A binding site that mixes positive and negative charges poses a problem of placement, since a side chain that suits one patch may be repelled by the next. The target here, a MerR family transcriptional regulator from Kitasatospora phosalacinea, presents such a site: helices rich in arginine and glutamate, with a short connecting loop. The binder is a nanobody, numbered sequentially along its chain rather than by an antibody convention. All structures and outcomes below come from prediction, not from measurement.

Target sequence: MREIKPEPPPEGLTIAEAAEWTGVSVHTLRYYERAGLVVTGIDRTPGGRRRYHHRDLRWIDVCTRLRATGMPIRTLRRYADLVAAGVGNEPERLALLESHRAEVAERLAELGAHLAAIDHKVTTYRARLAEGSAEGLWAPAPLEAPPEAPVDEPLNKP

Starting nanobody: EVQLVESGGGTVQPGGSLRLSCEVSGTGFIFLTAGWDRQAPGKQRELVATIDRNGLITYADSVKGRFAISRDKDKNTVYLEMNNLKPEDTAVYYCDVGYRYYGSFPAEESWGQGTQVTVSS

A model of the two together, with the target as the first chain:
Amino acid sequence: MREIKPEPPPEGLTIAEAAEWTGVSVHTLRYYERAGLVVTGIDRTPGGRRRYHHRDLRWIDVCTRLRATGMPIRTLRRYADLVAAGVGNEPERLALLESHRAEVAERLAELGAHLAAIDHKVTTYRARLAEGSAEGLWAPAPLEAPPEAPVDEPLNKP
Amino acid sequence: EVQLVESGGGTVQPGGSLRLSCEVSGTGFIFLTAGWDRQAPGKQRELVATIDRNGLITYADSVKGRFAISRDKDKNTVYLEMNNLKPEDTAVYYCDVGYRYYGSFPAEESWGQGTQVTVSS
């Protein structure tokens, strides 16, 4: 659950404050700007310092959330360009998002296959432990000295 | 690592044509997207064309109808066919590719060194 964040003051946030607000590093904020992603236009003081207003912070949050889904920078730049171009291109934005959705769905399927492989191992070990036959599962071959004699049968019984 | 080699730049007269190539090398990666940017002296970098793994293609308005991006999966190469070239198309053209590895979540990027296109008046 995302924390409700206070609205920034009218003078805006410094880059350090914006990094704290958005949850990304100052390095990431500078990178987003250089990459052409910050299409809201960051205000500057007469001394040239950046001031992030609420609209900028919300947009940076959108970029960050899209990047967290594994969206490539080139795809996000195109999306940002469409947003900057204004109204009327929403179907093109949707096409980009739908194409990326398909990629995310494929990554989900890949992770699901990995989970299934682990589930198979877990199921095998659970069954063997319940039967008392787990000692036959894969183990590295003993070298030359076998383990010391196993504990007598009464010690190995419940 | 994924590496890129651009080629195909050069000098042409207005109205001429060029084909840029971006050969992508590397193993074990999944292609996500690729495209071309350009940057003329004193100007900001412009996204020219994009193609993704699902075949979605986009162009900058300034090149629509004149440029065509394509991908040859067998050669692992991205092409930009540039037709009806104008002096304002003069720039360094950069290829980049977005990719990931199987089971990996973050997208990664690789960039080419750029190839010069000059349209002499």

In the starting model, the nanobody's Asp37 and Asp96 pair with target Arg74, while its Arg53 and Arg100 reach the glutamates of a target helix. Each mutant is built from, and compared with, the best design so far, called the incumbent.

A34S is predicted to be an affinity-neutral change. At this CDR1 position, alanine and serine alike only graze target Arg74, so the added hydroxyl appears to find little use. The starting design remains the incumbent.

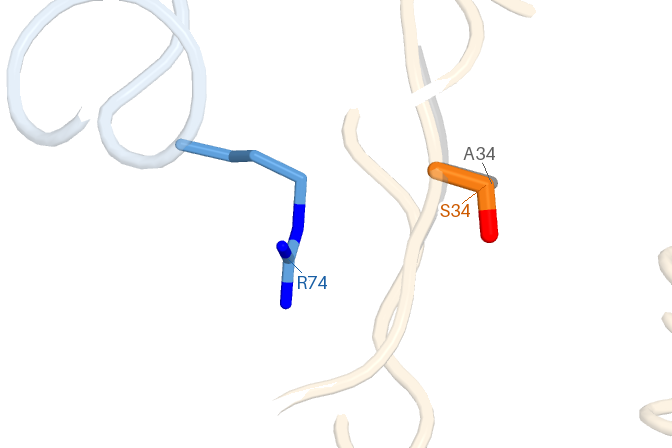
A34S beside target Arg74, with the old side chain gray, the new one orange and the target blue, as in all close-ups. These views use one predicted model apiece and draw its polar contacts as dashes; the text goes by what most predictions agree on, which may be fewer bonds.

Given T33N/G35Q/F105I, the model expects greatly diminished binding. In the incumbent, Thr33 rests on target Pro72 and Arg74, Gly35 skirts Arg74, and Phe105 lies against Thr69 and Arg107. The mutant has no reliable placement. Crowding near Arg74 or loss of the aromatic ring could be responsible, but the mutations cannot be separated.

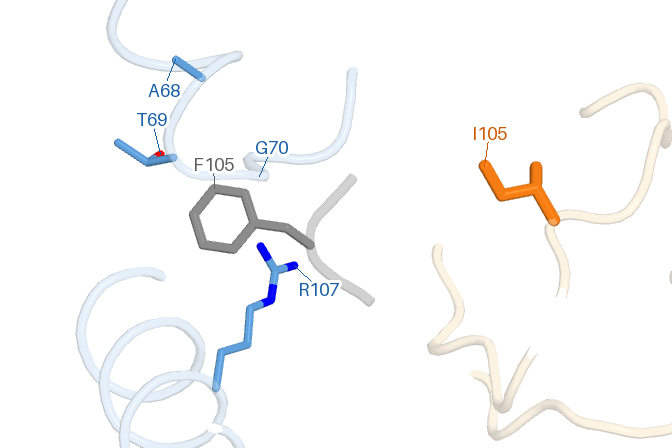
F105I laid onto the earlier design's pose, near target Ala68, Thr69, Gly70 and Arg107.

For R53A/R100K/F105H, the computed result is much weaker binding, with no dependable pose. Nanobody Arg53 had formed salt bridges to target Glu103 and Glu106, and Arg100 to Glu103 and Glu110. The mutant removes one charge, reshapes another and makes the ring at 105 more polar, and any of these may contribute.

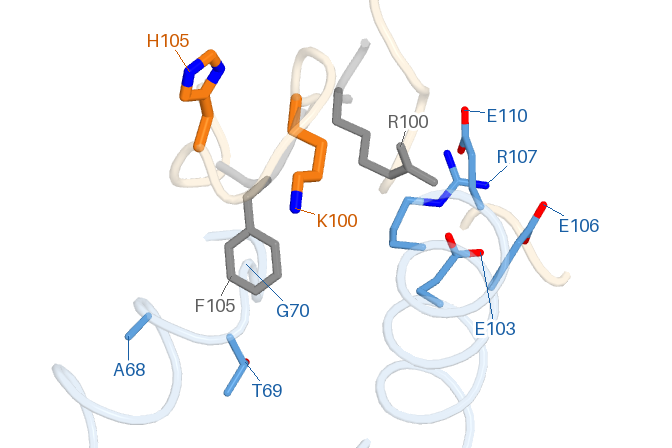
R100K and F105H with target Thr69, Glu103, Arg107 and Glu110.

The R100S mutant is predicted to perform far worse than the incumbent, and the model cannot place it with confidence. Serine is too short and lacks the charge to bridge target Glu103 and Glu110. Those attractions seem to outweigh any repulsion between the nanobody's Arg100 and the target's nearby Arg107.

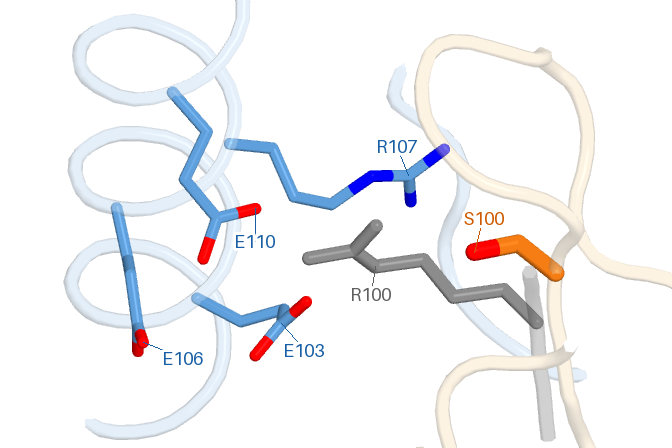
R100S facing target Glu103, Glu106, Arg107 and Glu110.

D52E/D96W/S104Q is modelled as strongly affinity-reducing. Nanobody Asp52 had hydrogen-bonded to target Ser99, Asp96 had paired with Arg74, and Ser104 had only brushed Arg107. No trustworthy complex emerges. Replacing a salt-bridging carboxylate with a bulky indole is a plausible cause, though it is not tested alone.

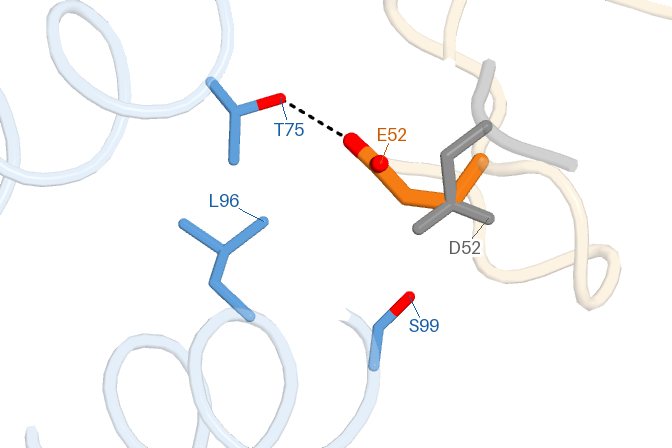
D52E near target Thr75, Leu96 and Ser99.

With T50S/N54Y, binding is expected to improve. In CDR2, Ser50 keeps threonine's hydrogen bond and packing with target Arg74. Asn54 had hydrogen-bonded to target Ser99, whereas Tyr54 reaches farther along the helix, lying against Ala102 and Glu103 and hydrogen-bonding to both. That broader contact suggests a reason for the gain, although Ser50 may share the credit. This mutant becomes the incumbent.

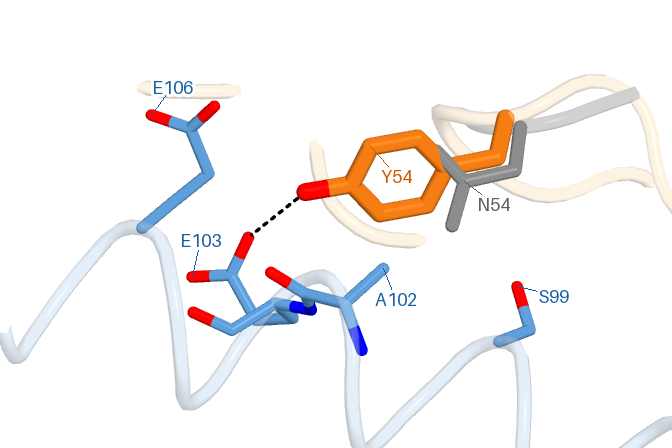
N54Y alongside target Ser99, Ala102, Glu103 and Glu106.

Calculation gives Y54V/E109M much weaker binding and no convincing pose. Valine lacks the reach and hydroxyl of Tyr54. In CDR3, methionine cannot reproduce the salt bridge from Glu109 to target Arg67, at a position that also contacted Ile73. Either loss could matter.

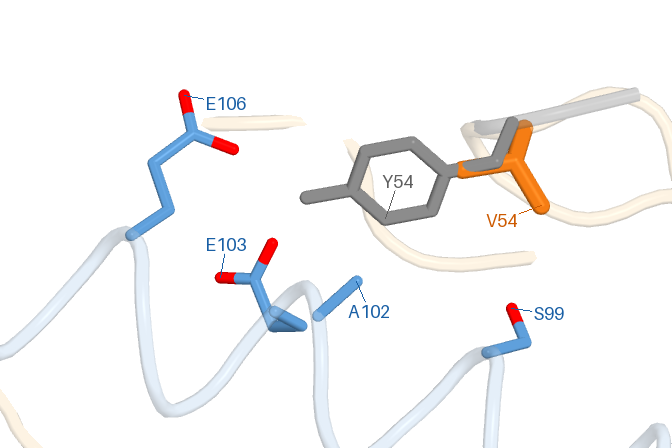
Y54V alongside target Ser99, Ala102, Glu103 and Glu106.

F105L is predicted to fall short of the incumbent. Phe105 in CDR3 packs against target Thr69 and Arg107, while Leu105 makes only a hydrogen bond to Arg107 through its backbone. Hydrophobicity alone seems insufficient here, and the broad, flat ring probably fits the surface better.

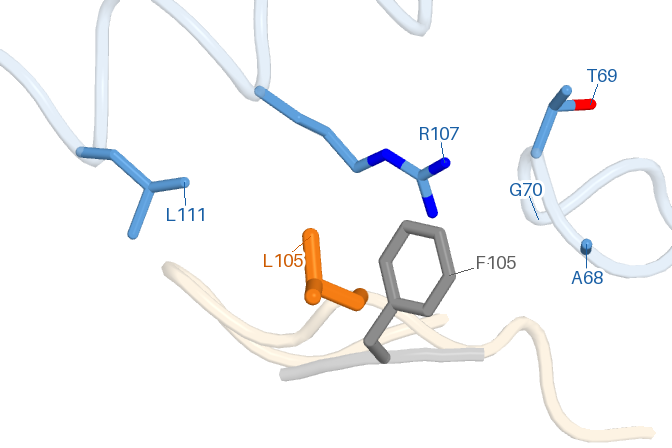
F105L among target Ala68, Thr69, Gly70, Arg107 and Leu111.

R53K is an affinity-enhancing change in the model. The incumbent's Arg53 pairs only with target Glu103, whereas Lys53 also reaches Glu106. The neighboring Tyr54 gives up a hydrogen bond to Glu103 but gains packing on Ser99 and Glu106. The slimmer lysine may let the two CDR2 side chains settle together on the helix. It is carried forward.

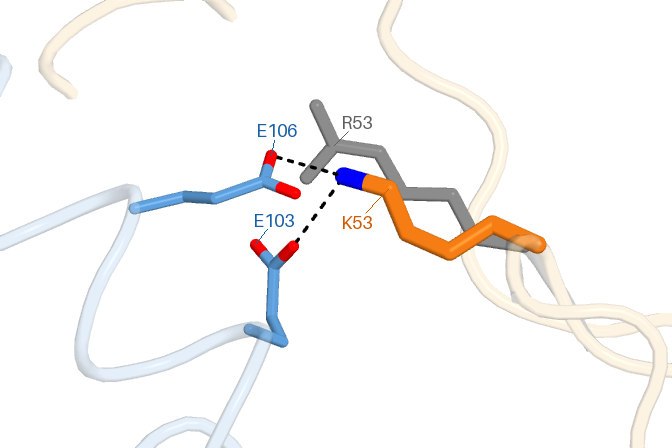
R53K facing target Glu103 and Glu106.

Given T33V/A34S/A107K, the model expects greatly improved binding. Val33 packs on target Pro72 and Arg74 as threonine did, Ser34 still only grazes Arg74, and Lys107 loses alanine's contact with Pro72 without finding a steady partner.

The gains lie elsewhere: the backbones of nanobody Gly35 and Trp36 now hydrogen-bond to target Arg74, and Phe105 picks up Ala68. Meanwhile Phe105 loses its hydrogen bond to Arg107, and Glu109 its polar contacts with Arg67 and Ile73. This suggests a resettling of the loops that cannot be assigned to one mutation, although A34S alone was neutral earlier. All three enter the incumbent.

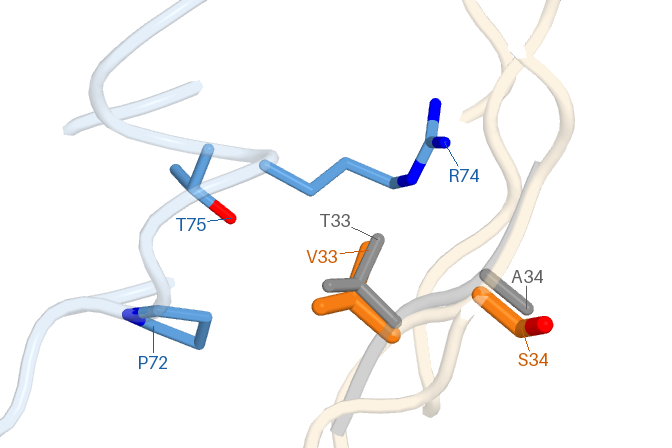
T33V and A34S near target Pro72, Arg74 and Thr75.

The computed effect of Y54D/T58V is weaker binding. Val58 rests on target Arg78 as threonine did, but Asp54 trades tyrosine's broad contact for a hydrogen bond to Ser99 and brings a negative charge near the target's glutamates. Nanobody Trp36, Leu47 and Asp52 also lose contacts. Position 54 is the likelier cause, though it is not isolated.

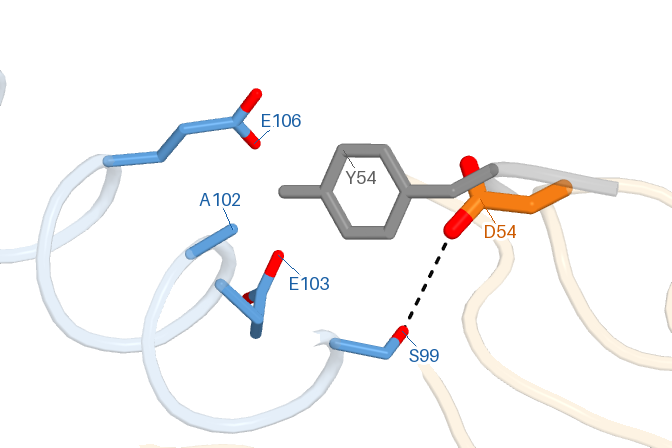
Y54D alongside target Ser99, Ala102, Glu103 and Glu106.

The E108Y mutant is predicted to perform worse than the incumbent. By now it is nanobody Glu108 that pairs with target Arg67 and hydrogen-bonds to the backbone of Ile73. Tyrosine makes no lasting contact. Glu109 recovers the bond to Ile73, but the salt bridge is gone, as are the bonds from Gly35 and Trp36 to Arg74. A carboxylate here may help hold the wider arrangement together.

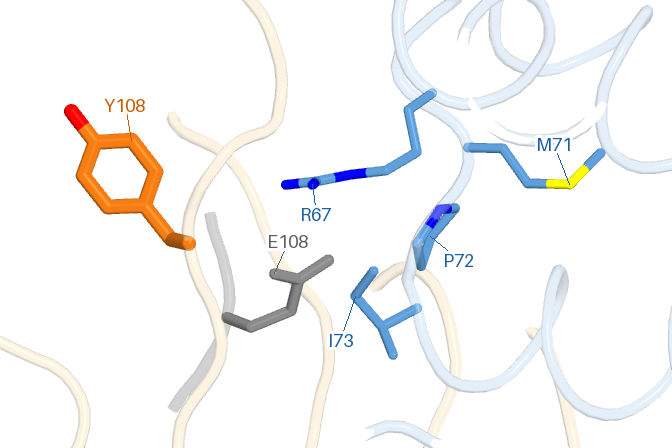
E108Y near target Arg67, Met71, Pro72 and Ile73.

S50T/K53R is modelled as affinity-reducing. Both positions return to their starting residues, yet Thr50 still engages target Arg74 and Arg53 pairs with both Glu103 and Glu106. The contacts do not explain the decline, although it agrees with the earlier preference for lysine at 53.

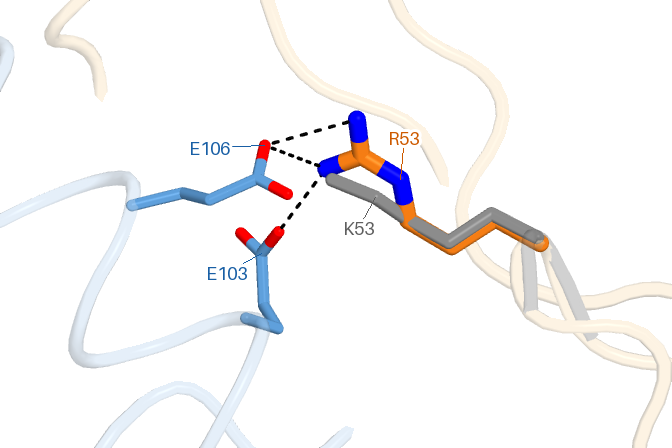
K53R facing target Glu103 and Glu106.

With R100K, the model expects diminished binding. Lysine keeps the salt bridges to target Glu103 and Glu110, and the only contact lost is the bond from nanobody Trp36 to Arg74. Charge alone thus seems not to suffice, and arginine's longer reach and flat guanidinium group may seat CDR3 better.

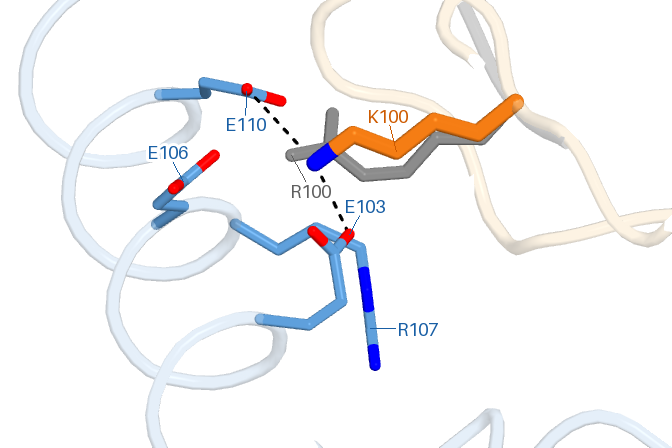
R100K facing target Glu103, Glu106, Arg107 and Glu110.

For D96K/S104Q, calculation gives much weaker binding and no credible pose. Lys96 puts a positive charge where aspartate paired with target Arg74, which is probably repulsive. Ser104 only brushed Arg107, but S104Q accompanies both replacements of Asp96, so its part cannot be excluded.

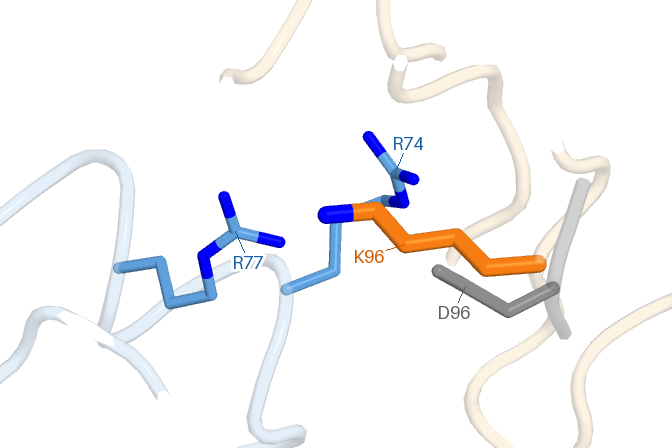
D96K laid onto the earlier design's pose, near target Arg74 and Arg77.

Y54N/Y102K is predicted to trail the incumbent. Asn54 returns to hydrogen-bonding with target Ser99 and gives up the ring's packing. In CDR3, Lys102 keeps tyrosine's contact with Glu110 but loses His114, and forms no salt bridge. Nanobody Gly35 also releases Arg74. The loss of either aromatic surface could contribute.

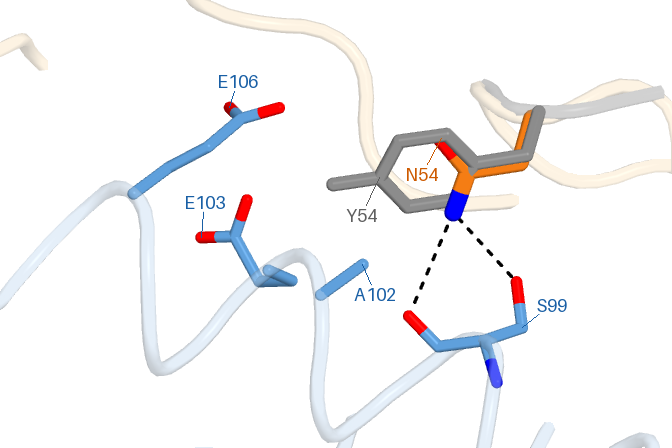
Y54N alongside target Ser99, Ala102, Glu103 and Glu106.

The best design overall carries T33V/A34S/T50S/R53K/N54Y/A107K. It is predicted to bind far better than the starting nanobody, with a confidently modelled interface.

Final nanobody: EVQLVESGGGTVQPGGSLRLSCEVSGTGFIFLVSGWDRQAPGKQRELVASIDKYGLITYADSVKGRFAISRDKDKNTVYLEMNNLKPEDTAVYYCDVGYRYYGSFPKEESWGQGTQVTVSS

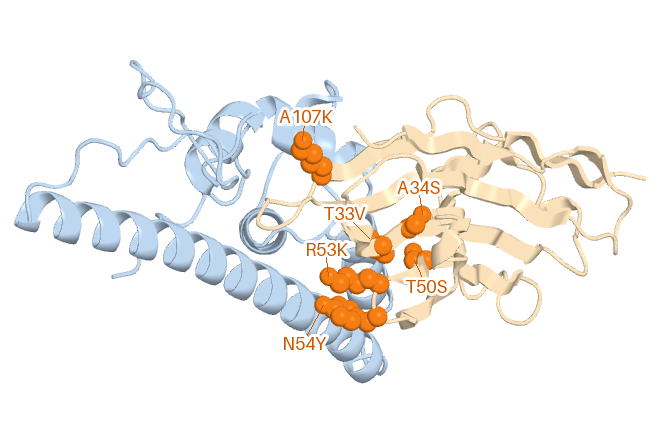
The whole final complex, with the target pale blue, the nanobody pale orange and the side chains that differ from the start as orange spheres.

The predictions favor a binder that answers each charged patch separately. Target Arg74 is the hub, held by carboxylates at nanobody positions 37 and 96, a small hydroxyl at 50 and several backbone hydrogen bonds, with Val33 packed alongside. Target Arg67 calls for another carboxylate, supplied by Glu108. The acidic stripe of Glu103, Glu106 and Glu110 calls for positive side chains of particular shapes: lysine at 53 and arginine at 100.

Aromatic rings are favored around these ion pairs, with Tyr54 along target Ser99 to Glu106, Phe105 on Ala68 to Gly70 and, less certainly, Tyr102 by His114. The predictions argue against removing the charge at 100 or 108 and against replacing Phe105 with an aliphatic side chain. On the evidence of combined mutations only, they also disfavor small side chains at 54 and bulk or positive charge at 96, facing target Arg74.